Designing a minibinder against a TonB family protein from Erwinia aphidicola

Target sequence, possibly one domain of the protein: MLCFVILLIFSSSSIAQTNTITYPPRAERLRITGYVEMTYDIDKSGKVDSLIITDSYPHGVFEAAVKKSAKNWVFEPDNPRRVTKQRVFFK

Starting binder, 92 residues: SVIYIEREFDDNDGGSESEYYYEYYYYMSDAEYAAELAAEGPGSEDARDFIKATEYLDRYAEENGIEEPEEERRRFYFYLFLLLFFYFFFFQ

Modelled complex:
Amino acid sequence: MLCFVILLIFSSSSIAQTNTITYPPRAERLRITGYVEMTYDIDKSGKVDSLIITDSYPHGVFEAAVKKSAKNWVFEPDNPRRVTKQRVFFK
Amino acid sequence: SVIYIEREFDDNDGGSESEYYYEYYYYMSDAEYAAELAAEGPGSEDARDFIKATEYLDRYAEENGIEEPEEERRRFYFYLFLLLFFYFFFFQ
């Protein structure tokens, strides 16, 4: 009986997932701002596919952060969509 | 620091979707960030982009006279050296 109550408590303690982007630590410390613009697909599993960076400023600073973060993004499953433009501002 | 997102979808269901406002949990050292990129393996595209950005950021700090903590920068290069050393050592 007590084990069932403990399991229910633990199963309800999950943290809500949110899609995040890591601000590069050195750019943040130097107070460098910028943006990255991209296109990508959302596949049936809700994962990002075919991500292409279409614009960025400053070049070489934020692209890796976006690409790295996008590998962990999760969207609604079974709802494949194409993002035709996404602009991420680092401020 | 603030990250702000604008997004448009192709399906024309109403144009732009919700804008996300992400709070980044900020104490990740340069070395910790480099280690996360390197965990994808040697030659990762993300690791190459990070190395190129490091050169840009070094120049930016120098040109603008911005003093950076030497301890943090030395730890970063030390971890990069360890990655290269373990790679060569593993293949010996």

Let's begin with the site. The binder's first strand pairs with the target strand running from R82 to K91, backbone to backbone. Beside it, the binder's helices lie across two target helices: one presents P25, R26, R29 and L30, the other V61 and the lysines K67, K68 and K71. Every structure and outcome we discuss is a computed prediction, and none has been checked by experiment.

At each step we make one or more swaps in the binder and compare the result with the parent sequence, meaning the best design so far.

Step 1. A note on Y56N: predicted binding goes up. In the binder's second helix, the tyrosine rests on target P58 and V61, while the smaller asparagine sits against G60. Binder L57 now reaches target A27, and the salt bridges around the lysines reshuffle. Perhaps a compact polar residue lets the helix settle better against this loop. We keep the swap.

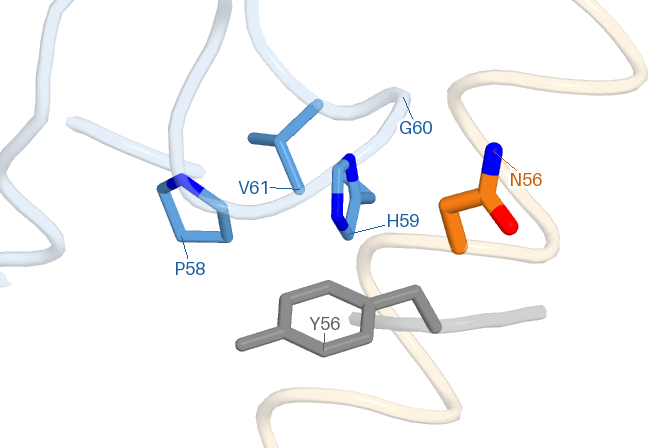
Y56N beside target P58, H59, G60 and V61, with the old side chain gray, the new one orange and target residues blue, as in all the close-ups. Dashes in these pictures mark polar contacts in a single prediction; some don't hold up in repeat predictions, and the text doesn't count them.

Step 2. After E72S, the binder is predicted to bind more loosely. The glutamate, in the third helix, forms a salt bridge with target R29. Serine is short and uncharged and hardly reaches that arginine, which plausibly explains the loss, although a few contacts elsewhere go too. E72 stays.

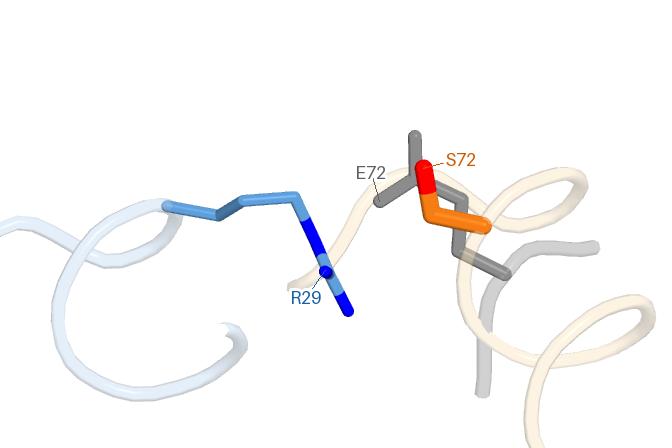
E72S with target R29.

Step 3. The E36Q variant is predicted to outperform the parent sequence. This position in the first helix faces target K68. The glutamate has a hydrogen bond there involving the backbone, but no salt bridge; glutamine also hydrogen-bonds to K68, and binder Y33 and D46 now pack against that lysine. A neutral amide may accommodate this packing well. We carry Q36 forward.

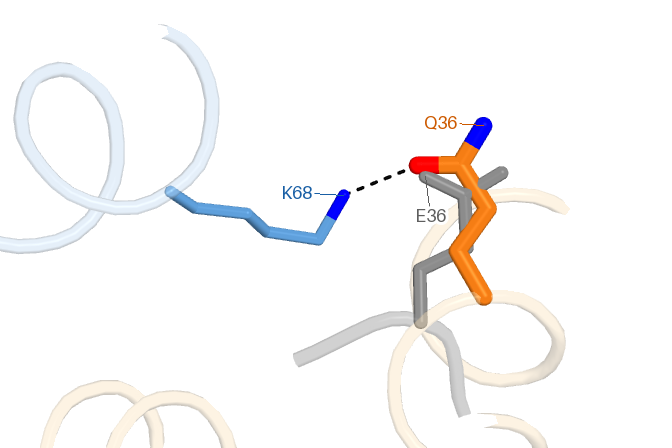
E36Q with target K68.

Step 4. A note on V2E: computed binding goes down. Near the start of the first strand, either residue makes the same backbone hydrogen bond with target K91, and glutamate adds no salt bridge. Valine generally suits strands better, but the contacts don't explain this result. We stay with the parent sequence.

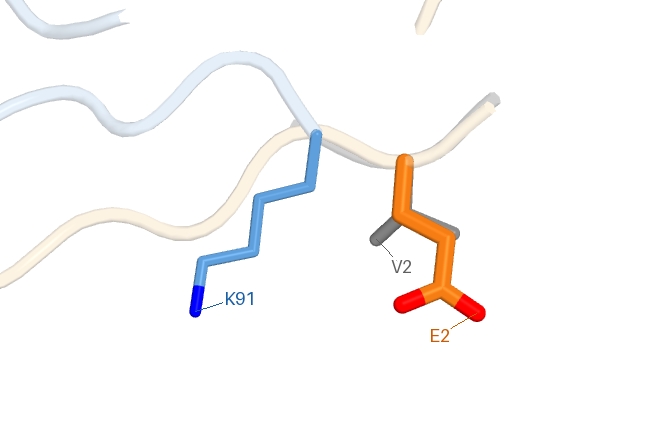
V2E with target K91.

Step 5. After D49E, the binder is expected to bind more loosely. In the second helix, aspartate both touches target A64 and pairs with K67. The longer glutamate keeps the salt bridge but leaves A64, and binder E45 loses its own bridge to K67. The shorter acid seems to share this lysine better, so it stays.

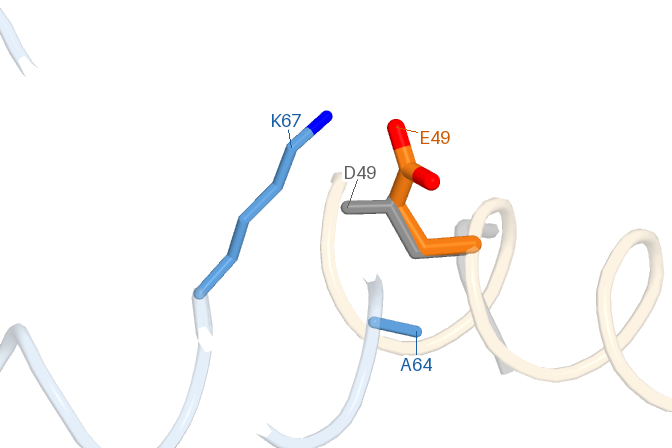
D49E with target A64 and K67.

Step 6. The variant with E23Q and D46N outperforms the parent sequence in the prediction. In the second strand, E23 only grazes the target, whereas Q23 lies against T20 and I21 and hydrogen-bonds to the I21 backbone. In the second helix, N46 gives up the aspartate's salt bridge with target K71 but still packs on K68 and K71. The new contacts at 23 are a tempting explanation, but we cannot divide the credit. Both swaps go forward.

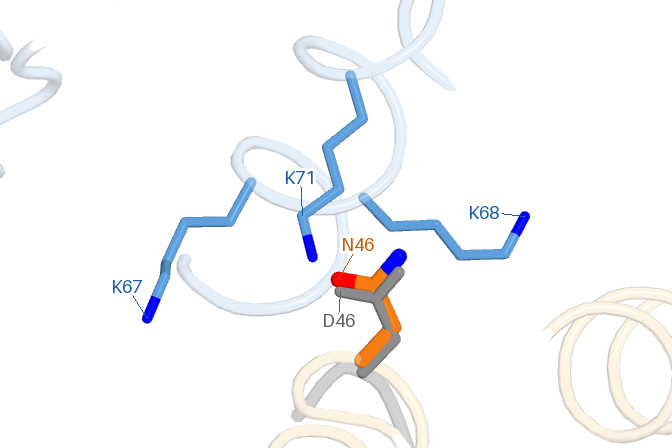
D46N with target K67, K68 and K71.

Step 7. A note on E45D: predicted binding goes down sharply. From the second helix, the glutamate bridges to both target K67 and K71. Aspartate, one carbon shorter, holds no lasting contact, and binder Y33, Q36 and N46 all lose touch with target K68. The charge is unchanged, so reach is probably what matters. We keep E45.

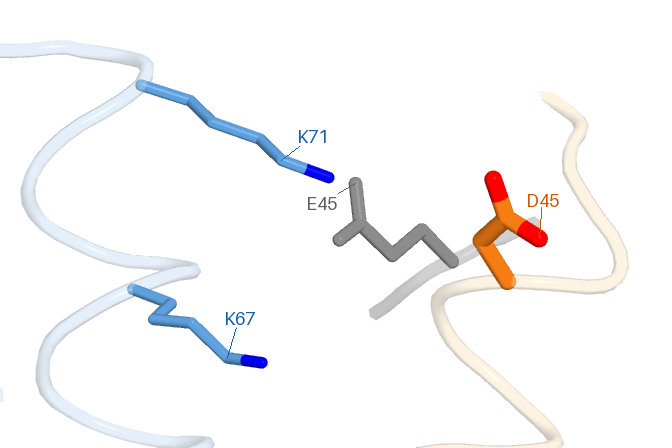
E45D with target K67 and K71.

Step 8. After Y4L and M28Q, the binder is predicted to bind more loosely. Leucine in the first strand preserves the tyrosine's backbone bond and packing with target F89. In the loop, methionine lies on target T22 and P25, which the more polar glutamine only brushes. That lost packing is a reasonable suspect, though losing the aromatic ring could also matter. Neither swap is kept.

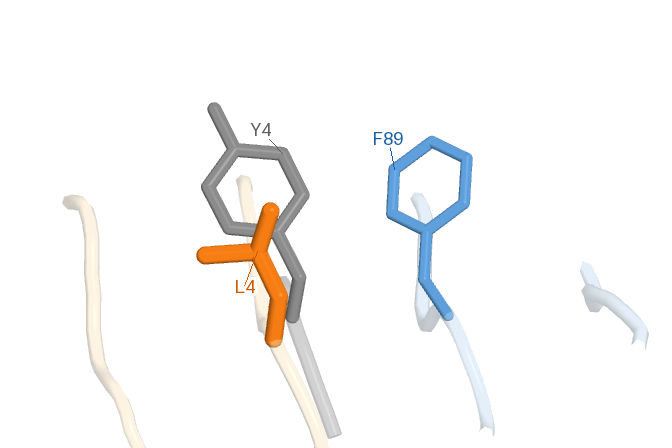
Y4L with target F89.

Step 9. The variant with V2E, D10E and N46D is predicted to underperform the parent sequence. Both first-strand positions keep their backbone bonds, and E10 adds a salt bridge to target R82. D46 gains bridges to target K68 and K71, but binder E45 loses K71, and Y33 and Q36 lose K68. The new acid may be competing with its neighbors, though no single swap can be blamed. We drop this combination.

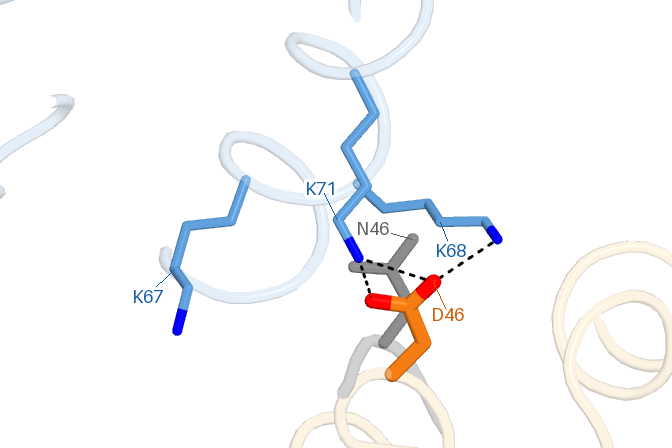
N46D with target K67, K68 and K71.

Step 10. A note on Q36E with A61I: modelled binding stays about where it is. E36 turns a hydrogen bond with target K68 into a salt bridge, and I61, in the second helix, reaches target L30 where alanine has no steady contact. Meanwhile binder Q23 loses its packing on T20 and its bond to I21. Gains and losses may cancel, and the parent sequence stands.

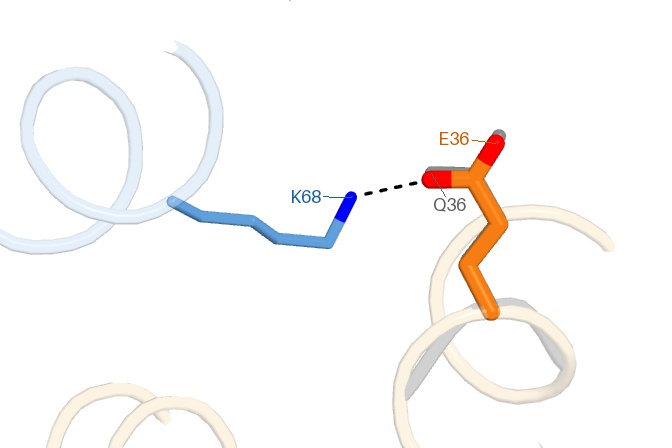
Q36E with target K68.

Step 11. After E6L and N56L, the binder is predicted to bind far more loosely. In the parent sequence, E6 has a backbone bond and a salt bridge with target R87, and N56 hydrogen-bonds to the backbone of target G60. A leucine side chain can supply neither a charge nor a hydrogen bond. But this variant has no reliable predicted pose, so we cannot say which contacts fail or which swap is responsible. We discard both.

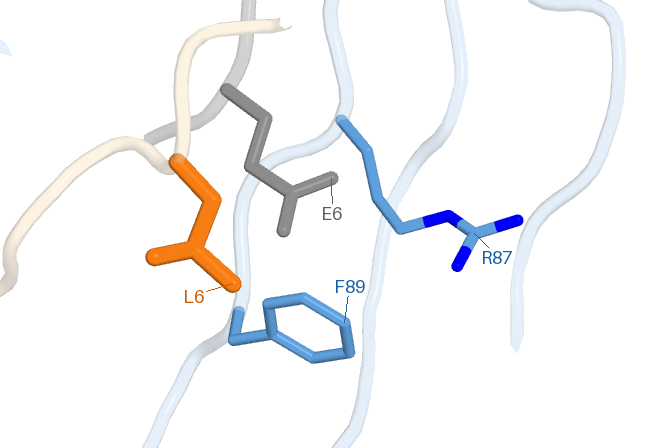
E6L with target R87 and F89.

Step 12. The variant with V2E, D10E and A34I outperforms the parent sequence in the model. E2 and E10 retain their backbone bonds with target K91 and R82, though position 10 no longer packs on R82. Position 34, in the first helix, has no steady target contact as either residue. The contacts leave the gain unexplained. Notice that the same two glutamates fared worse alongside N46D, and V2E fared worse alone, so context seems to matter. We keep all three.

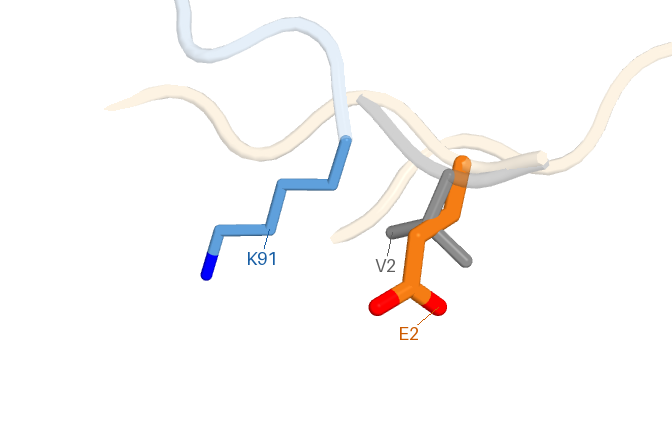
V2E with target K91.

Step 13. A note on L37E with E68D: predicted binding goes down steeply. In the first helix, position 37 trades packing on target K68 for a salt bridge, while binder Q36 loses its bond to that lysine. The binder's own residue 68 sits in a loop, where glutamate bridges to target R26 and R29; aspartate loses both and keeps only its contact with L30. Shorter reach and disturbed packing could each contribute. Neither swap survives.

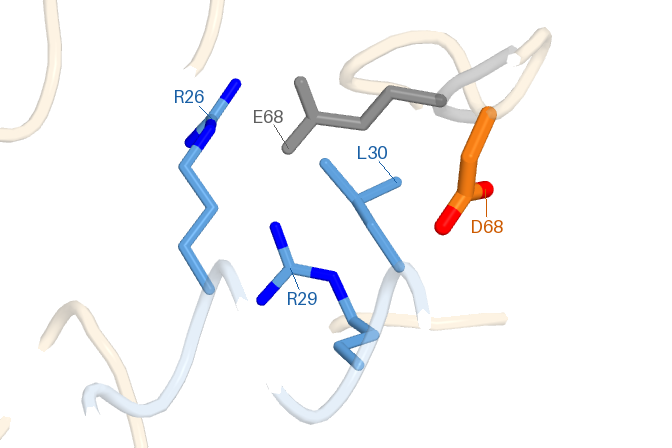
Binder E68D with target R26, R29 and L30.

Step 14. After Y22W and N46W, the binder is expected to bind much more loosely. W22, in the second strand, packs on target K91, which the tyrosine scarcely meets. W46 lies against target A64 and K68 but gives up the asparagine's packing and hydrogen bond with K71. Binder E45 also loses K71, and Y33 and Q36 lose K68. A bulky ring may disrupt this network, although the swaps are not separated here. We reject the pair.

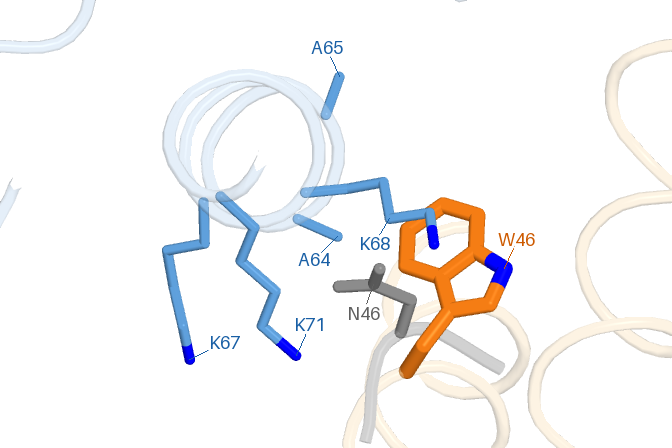
N46W with target A64, A65, K67, K68 and K71.

Step 15. The variant with Y33D and Y77A underperforms the parent sequence in predicted binding. Y33, in the first helix, spans target T22, P25 and K68, while aspartate touches only P25. Y77, in the third helix, just grazes target R26, and alanine has no steady contact. Losing the broad ring at 33 is a plausible cause, but Y77 might also support the binder's fold. Both tyrosines stay.

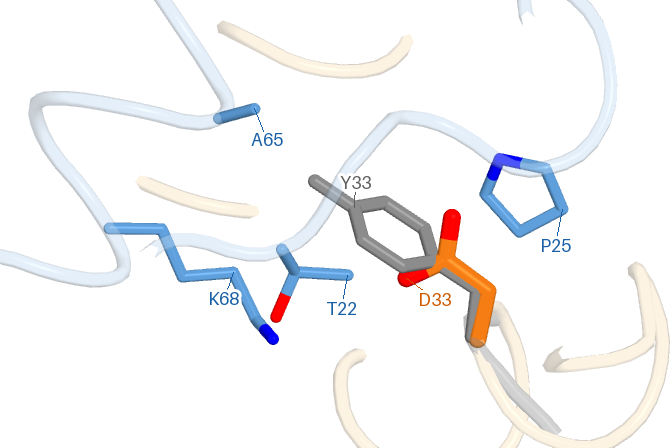
Y33D with target T22, P25, A65 and K68.

Step 16. A note on E17D: computed binding is essentially unchanged. In the second strand, glutamate forms a salt bridge with target R81, which the shorter aspartate hardly reaches. This bridge apparently contributes little. We retain the parent sequence.

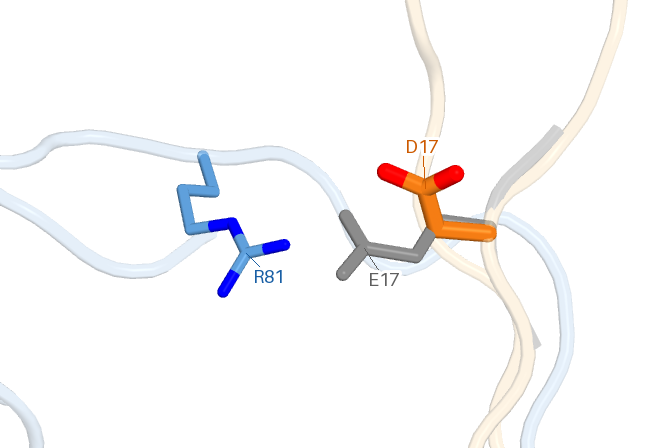
E17D with target R81, the old binder laid onto the new pose.

The best design overall comes from step 12 and carries V2E, D10E, E23Q, A34I, E36Q, D46N and Y56N. It is predicted to bind far better than the starting binder, and its interface is modelled with confidence.

Final sequence: SEIYIEREFEDNDGGSESEYYYQYYYYMSDAEYIAQLAAEGPGSENARDFIKATENLDRYAEENGIEEPEEERRRFYFYLFLLLFFYFFFFQ

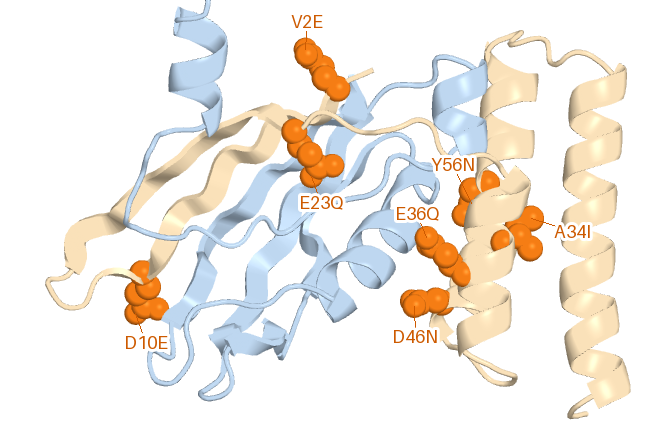
The whole final complex, with the target pale blue, the binder pale orange and the side chains that differ from the start as orange spheres.

So what does this target want? The predictions favor a binder strand paired along target R82 to K91, with acids of the right length facing the basic helices: binder E45 reaching K67 and K71, the shorter D49 beside A64 and K67, E72 at R29, and probably the long E68 at R26 and R29. Around those acids, they favor neutral amides, with binder Q36 and N46 at the lysines, N56 at G60 and Q23 at I21. The best design also keeps the packing of binder M28, Y33 and L37 and the charge of E6. Evidence for those four, and for 23 and 46, comes only from combined swaps.

The predictions argue against shortening acids that bridge two partners, placing large hydrophobic residues at 46 or 56, and adding acids around the lysines just to gain salt bridges, since a new bridge often comes with a neighbor's contact lost.